# Design review of a nanobody against an HPr family phosphocarrier protein

Target, an HPr family phosphocarrier protein from Eubacteriales: MLEFKVLLNMIEDAKKFVSIASKYNMDIIARNPKSIYEVDASSIMGMFSLDLSDPIIITTNNDELGRKFKTEVKKYIVH

Starting nanobody, numbered sequentially along the chain: QVQLQESGGGLVQAGGSLRLSCAASAAISSIFAMGWYRQAPGKERAAAAAAFVAGGTSAADSVKGRFTISRDNAKNTVYLQMNSLKPEDTAVYYCAAWDLDSDDPKYWGQGTQVTVSS

Predicted structure:
């Protein structure tokens, strides 16, 4: 299980992130910090139900595909 | 044809607050998001904040924590509460609306001037 944070506070960035996530055959879960509300990162309506002003937490359930995904979305990753 | 009309701009001292409003002329069933761009003198127009139909929001780094966007769906209106204003916030503020199918706003307001004096 791989976990990292991304900042998607521009609509274009968030839409691109969802498009990339949709290419992967694994569970990619997004949530705001300190929230139990989780959404599918490949869902436009799910992702845009979050507060995207601050970094959000991404979790993947496949380490091999998760590392490839993390590399592809590297530009959005924050600490 | 949807038209967006901004109001609430003006002159304010640094540290002050303003609230912008943007009303849409008709209900927009295909609208995915409504929000605000701004264009400072000599600069490109840049996104400031947006509210999404799904319930979420976003704000650019330069304004987050200071600007809060909200919406009133019954009035087809979004509001931008701008606090702790700085001279660099001086710009024309444009209301914008996105449909689901495009990355760029489909509808634009005519703009409202915000001037923050030091």
């Amino acid at each position: 299980m791989l976990e990292f944070k991304v900042l998607l506070n521009m609509i274009e960035d968030a839409k691109k992130f969802v498009s990339i996530a949709s290419k992967y055959n694994m569970d990619i879960i997004a949530r705001n910090p300190k929230s139990i509300y989780e959404v599918d990162a490949s869902s436009i309506m799910g992702m845009f139900s979050l507060d995207l002003s601050d970094p959000i937490i991404i979790t993947t359930n496949n380490d091999e595909l998760g590392r490839k995904f993390k590399t592809e979305v590297k530009k959005y990753i924050v600490h | 044809q949807v038209q967006l009309q901004e109001s609430g701009g003006g002159l304010v001292q640094a540290g002050g607050s303003l609230r912008l409003s943007c009303a849409a002329s008709a209900a927009i069933s295909s609208i995915f998001a409504m929000g605000w761009y701004r264009q400072a003198p000599g600069k490109e127009r840049a996104a400031a904040a947006a509210a999404f139909v799904a319930g979420g929001t976003s704000a650019a780094d330069s304004v987050k924590g200071r600007f809060t966007i909200s919406r009133d769906n019954a009035k087809n209106t979004v509001y931008l509460q701008m606090n702790s204003l700085k001279p660099e916030d001086t710009a024309v503020y444009y209301c914008a609306a996105w449909d689901l199918d495009s990355d760029d706003p489909k509808y634009w307001g005519q703009g409202t001037q915000v001037t923050v004096s030091s």

All structures and binding outcomes here were predicted by computation, not measured.

Candidate 1. F32G removed a CDR1 ring that lay against the target's helical residues I44 and F48. Scoring placed the predicted complex far below the starting design. No reliable pose emerged, probably because glycine left nothing to cover this hydrophobic patch.

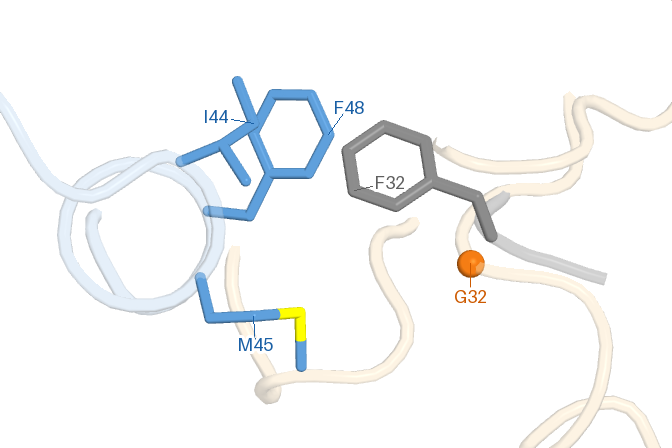
F32G beside target I44, M45 and F48, with the old side chain in gray, the new residue in orange and the target's residues in blue. Each close-up shows one of several predicted models, with close polar atoms joined by dashes; only those that persist from model to model count as bonds in the text.

Candidate 2. A54Y enlarged a CDR2 alanine that touched target M45, F48 and S49. The replacement likely favored complex formation by a wide margin, and this design became the current lead. Tyrosine kept all three contacts and reached target I44 too, although binder A47 lost target M10 and binder F52 lost target L52. The broad ring probably buried much more of the hydrophobic helix face than a methyl group could.

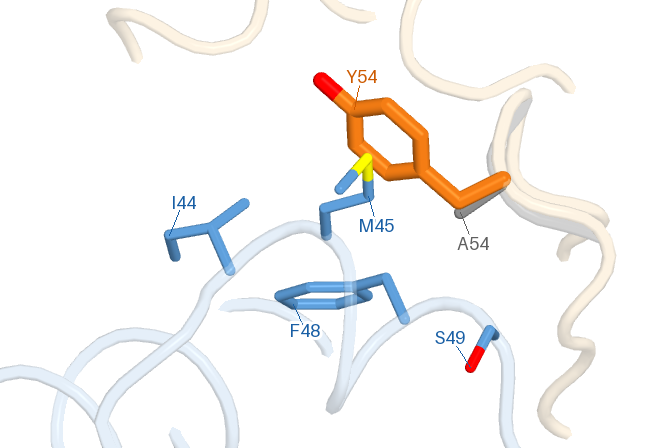
A54Y with target I44, M45, F48 and S49.

Candidate 3. G56Q added a side chain to a CDR2 glycine whose backbone hydrogen-bonded to that of target F48. Set against the current lead, the variant was far inferior in predicted binding. It could not be placed with confidence. Such a close backbone approach may have left no room for a side chain, or required a conformation that glycine adopts most easily.

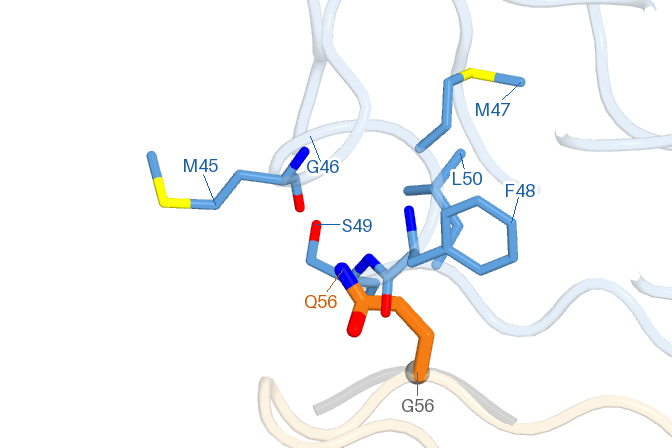
G56Q, laid onto the lead's pose, near target M45, F48, S49 and L50.

Candidate 4. F52Y added a hydroxyl to the CDR2 ring resting on target I11 and F48. In our computational screen, it was predicted to leave binding about the same, and it was not kept. Tyrosine held both contacts, while binder K64 stopped packing against target S53. The shared six-membered ring apparently did the work.

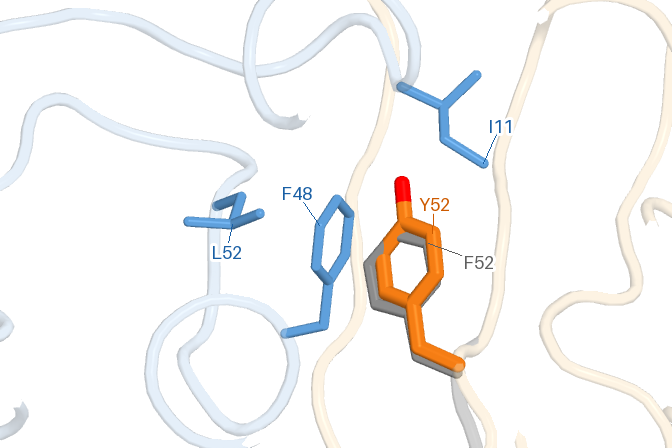
F52Y with target I11, F48 and L52.

Candidate 5. S58P changed a CDR2 serine lying against target N9 and L52, and L100Q changed a CDR3 leucine whose backbone hydrogen-bonded to target K15. Scoring put the pair's predicted binding far below that of the current lead. There was no dependable pose. Proline may have distorted the stretch of binder backbone that met the target's loops, but its effect could not be separated from the glutamine's.

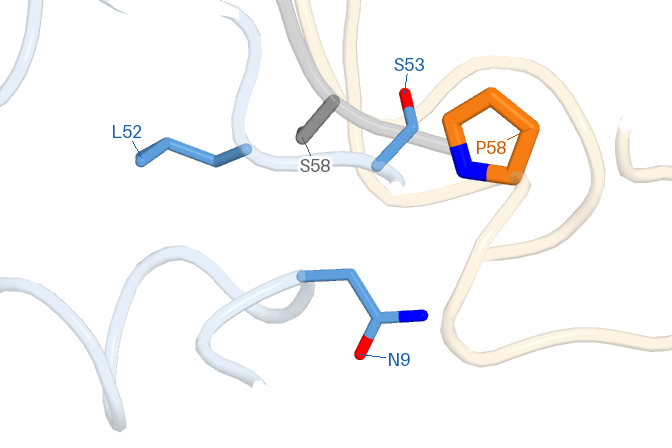
S58P, laid onto the lead's pose, with target N9, L52 and S53.

Candidate 6. A59H and S102G replaced two residues that bound through their backbones, A59 in CDR2 to target N9 and S53, and S102 in CDR3 to target K15. Together they likely favored complex formation, and both entered the current lead. The backbone bonds survived, and histidine added packing and a hydrogen bond with target S53. Binder F52 regained target L52, and binder S58 bonded to the backbone of target N9. On the other hand, binder D103 lost its salt bridge to target K15, and binder D104 approached the like-charged target E12. Histidine's fit to the polar loop was a plausible source of the gain, though neither replacement was tested alone.

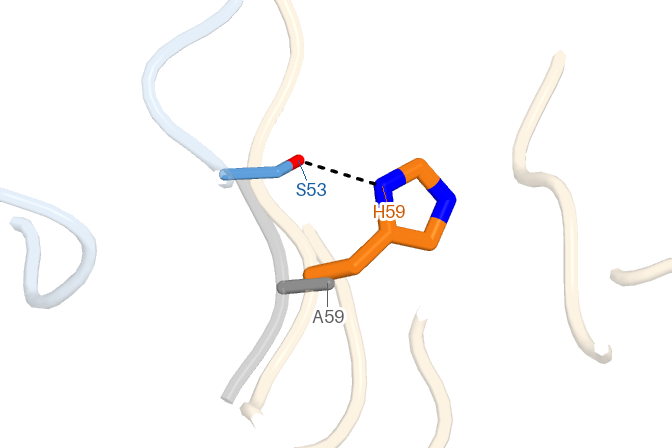
A59H beside target S53.

Candidate 7. F32Y altered the ring that now touched target K15 and F48, while S58P removed the serine that bonded to target N9 and packed against N9 and L52. Compared with the current lead, this variant's predicted binding was far inferior. As with the earlier proline at 58, no trustworthy pose was found, but the tyrosine could also have contributed.

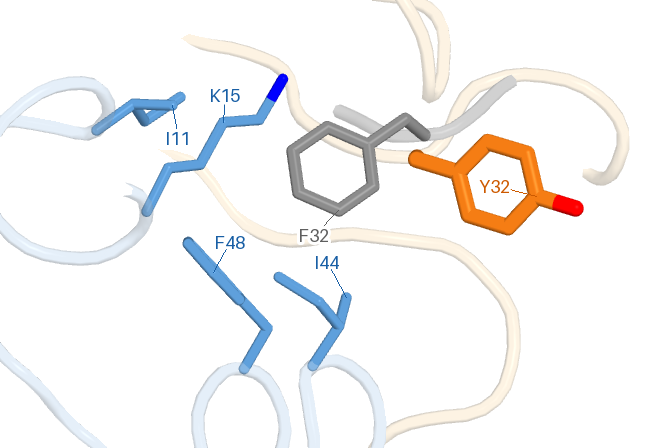
F32Y, laid onto the lead's pose, with target I11, K15, I44 and F48.

Candidate 8. A50F enlarged a CDR2 residue that only grazed target I11, and F52Y changed the ring contacting target I11, F48 and L52. The screen predicted stronger binding, and both replacements were carried into the current lead. F50 made no consistent target contact, and Y52 kept only I11 and F48. Binder W98 gained target E12 and binder L100 gained target I44, while binder F32 left target K15 and binder D103 and D104 drew away from target E12. F50 may have reshaped the neighboring loops, easing charge repulsion, but the direct contacts did not explain the gain and A50F was never isolated.

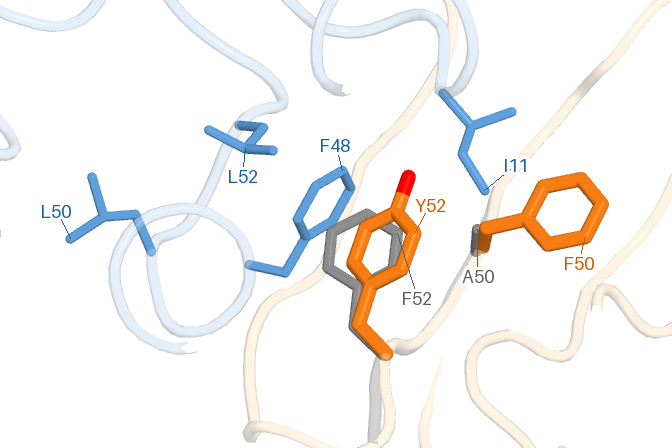
A50F and F52Y near target I11, F48, L50 and L52.

Candidate 9. A33Y enlarged a CDR1 alanine just within reach of target I11, and Y54I replaced the ring spanning target I44, M45, F48 and S49. Scoring ranked the modelled complex far below the current lead. Its pose was uncertain. Isoleucine may have covered the helix poorly, or the new tyrosine may have crowded the interface.

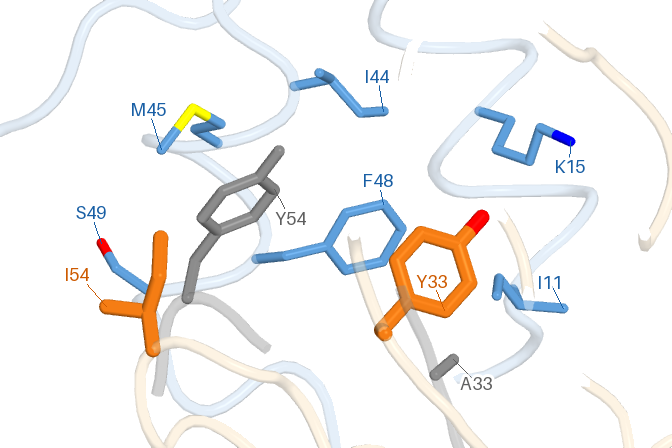
A33Y and Y54I with target I11, I44, M45, F48 and S49.

Candidate 10. Y52F removed the hydroxyl from the ring on target I11 and F48, and Y54R put a charged side chain on the target's I44, M45, F48 and S49 patch. The pair likely disfavored complex formation strongly. F52 kept both contacts, whereas R54 held only M45 and S49. New contacts from binder A47 to target M10 and binder K64 to target S53 did not compensate. Lost hydrophobic coverage at 54 was the likelier cause, given the earlier neutral exchange at 52.

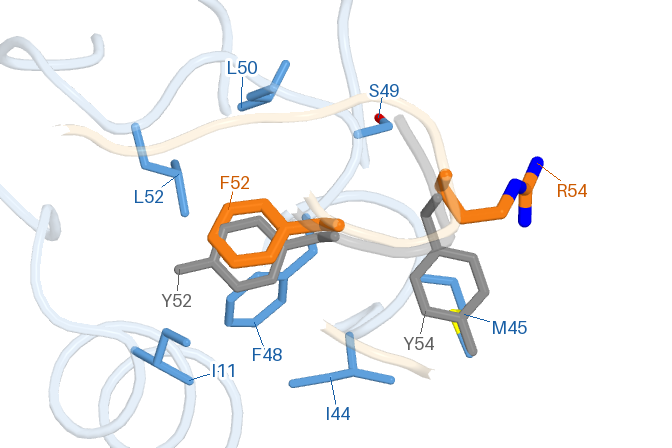
Y52F and Y54R with target I11, I44, M45, F48 and S49.

Candidate 11. F32Y and Y52F swapped the ring types at two positions that both touched target F48, with Y52 also on target I11. Against the current lead, predicted binding was far inferior. Yet Y32 added target I11, F52 added target L52, binder A47 reached target M10, and the salt bridge from binder D103 to target K15 returned. Binder W98 lost target E12, however, and binder L100 lost both target K15 and I44. A hydroxyl at 32 may have displaced CDR3, although it was never tested alone.

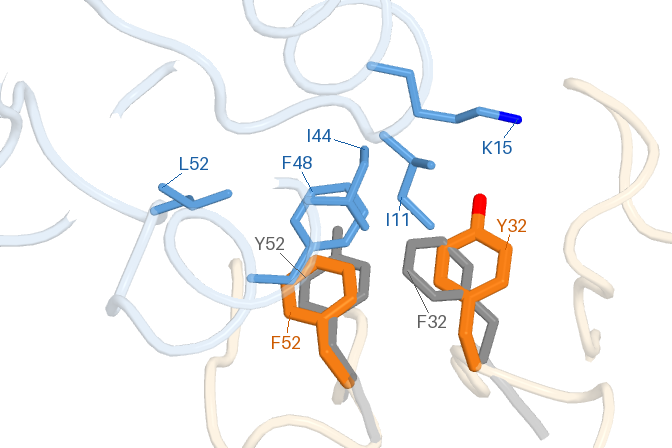
F32Y and Y52F with target I11, K15, I44, F48 and L52.

Candidate 12. Y54P replaced the tyrosine covering target I44, M45, F48 and S49. Our screen predicted that it would weaken binding greatly. Proline retained only the three contacts that alanine had made, and binder W98 and L100 lost target E12 and I44, respectively. Binder F32 picked up target I44, among other gains, without rescuing the design. This single replacement supported the value of a large aromatic at 54, though backbone strain may also have mattered.

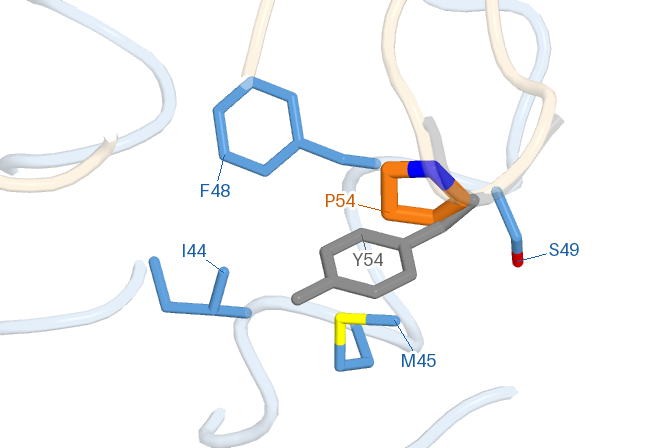
Y54P with target I44, M45, F48 and S49.

Candidate 13. Y52F changed the ring on target I11 and F48, and H59A removed the side chain that packed and hydrogen-bonded with target S53. Scoring placed the pair below the current lead in predicted binding. F52 gained target L52, while A59 kept only the backbone bonds to target N9 and S53. The result fitted a useful role for histidine's side chain, without excluding a cost from Y52F.

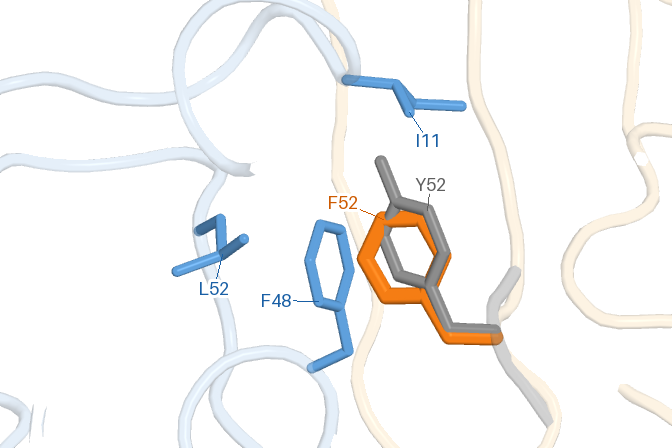
Y52F with target I11, F48 and L52.

Candidate 14. Y52F, at target I11 and F48, was paired with L100Y, whose leucine touched target I44 and bonded through its backbone to target K15. The combination likely disfavored complex formation. F52 again added target L52, and Y100 kept the K15 bond but lost I44. Binder F32 gained target K15 and I44, and binder A47 gained target M10, while binder H59 lost its bond to target N9 and binder W98 lost target E12. Tyrosine may have fitted less well than leucine beside the helix, though either replacement could have caused the shift.

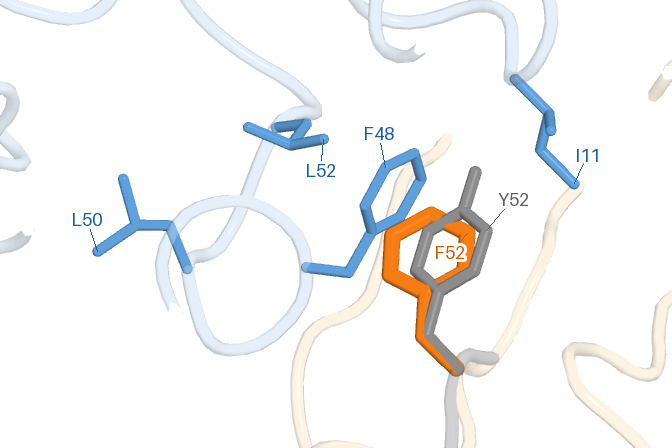
Y52F near target I11, F48, L50 and L52.

Candidate 15. S58W enlarged the serine against target N9 and L52, and H59A shortened the residue bonded to target N9 and S53. Set beside the current lead, the variant was far inferior in modelled binding. W58 kept the packing and hydrogen-bonded to N9, but A59 retained only its backbone bond to S53. Framework D61 of the binder also lost target N9, and binder W98 and L100 lost target E12 and I44. The drop exceeded that of the other H59A pair, suggesting that tryptophan's bulk disturbed the bonds around N9.

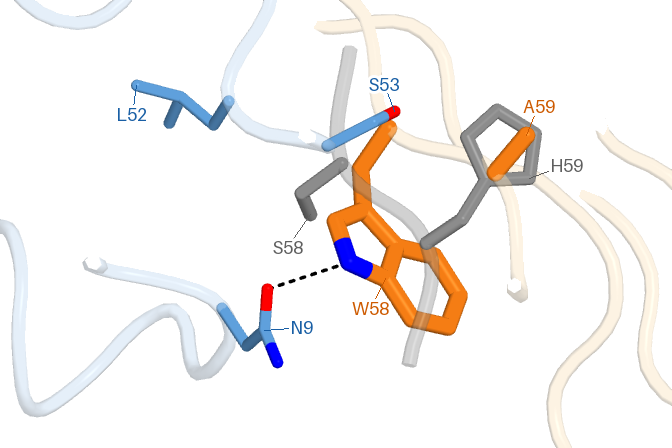
S58W and H59A with target N9, L52 and S53.

Candidate 16. G56Y replaced the glycine bonded to the backbone of target F48, and L100I changed the branching of the leucine at target K15 and I44. The screen predicted much weaker binding. No convincing pose was obtained, echoing G56Q and consistent with a lack of room at 56. The isoleucine's share remained unknown.

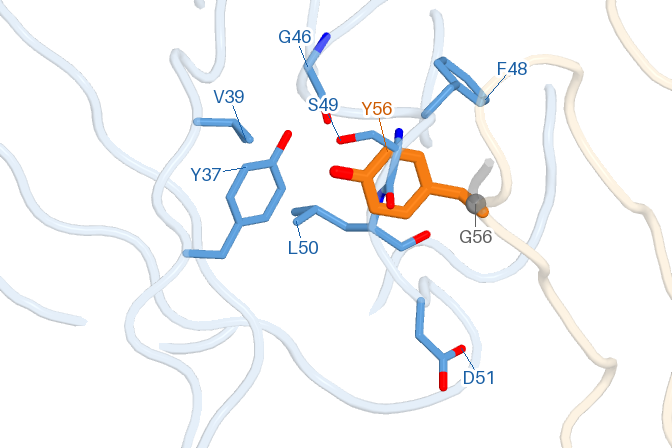
G56Y, laid onto the lead's pose, near target Y37, F48, S49, L50 and D51.

Candidate 17. Y52H put a smaller, more polar ring against target I11 and F48. Scoring left the predicted complex far below the current lead. The variant had no well-defined pose. Since both phenylalanine and tyrosine had served here, histidine probably offered too little hydrophobic surface.

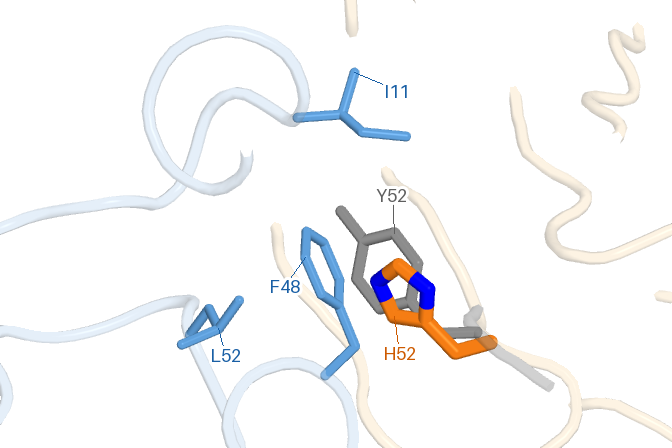
Y52H, laid onto the lead's pose, with target I11, F48 and L52.

The best design was candidate 8, carrying A50F, F52Y, A54Y, A59H and S102G. Its interface was modelled with confidence, and its predicted binding was far better than that of the starting nanobody.

Final sequence: QVQLQESGGGLVQAGGSLRLSCAASAAISSIFAMGWYRQAPGKERAAAAFAYVYGGTSHADSVKGRFTISRDNAKNTVYLQMNSLKPEDTAVYYCAAWDLDGDDPKYWGQGTQVTVSS

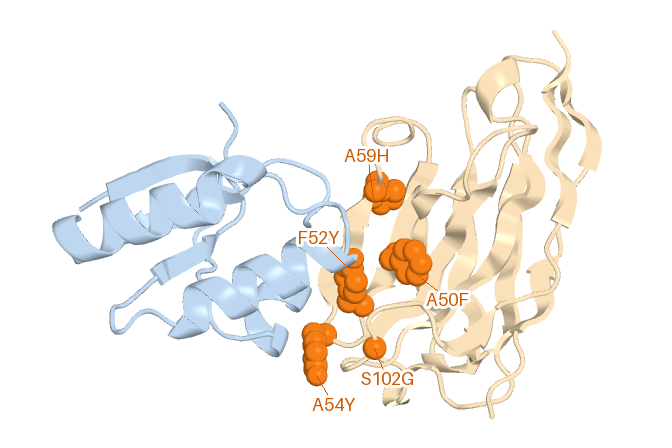
The final complex, with the target in pale blue, the binder in pale orange and the side chains that differ from the start as orange spheres.

The predictions favored aromatic coverage of the target's hydrophobic surface around I11, I44, M45 and F48. On the binder, that meant tyrosine at 54, phenylalanine or tyrosine at 52, and phenylalanine at 32, with W98 and L100 alongside. They also favored preserving backbone hydrogen bonds, from binder G56 to target F48, binder T57 to target L50 and L52, and binder L100 and G102 to target K15. At the target's polar N9, S53 and D54, the preferred arrangement was serine at binder 58 and histidine at 59, supported by framework D61 and K64.

The clearest replacements to avoid, each predicted to be damaging alone, were glycine at binder 32, histidine at 52, proline at 54 and glutamine at 56. Tyrosine at 32, 33 or 56, isoleucine or arginine at 54, proline or tryptophan at 58, alanine at 59 and replacements of L100 were disfavored only in pairs, so the evidence against each was weaker.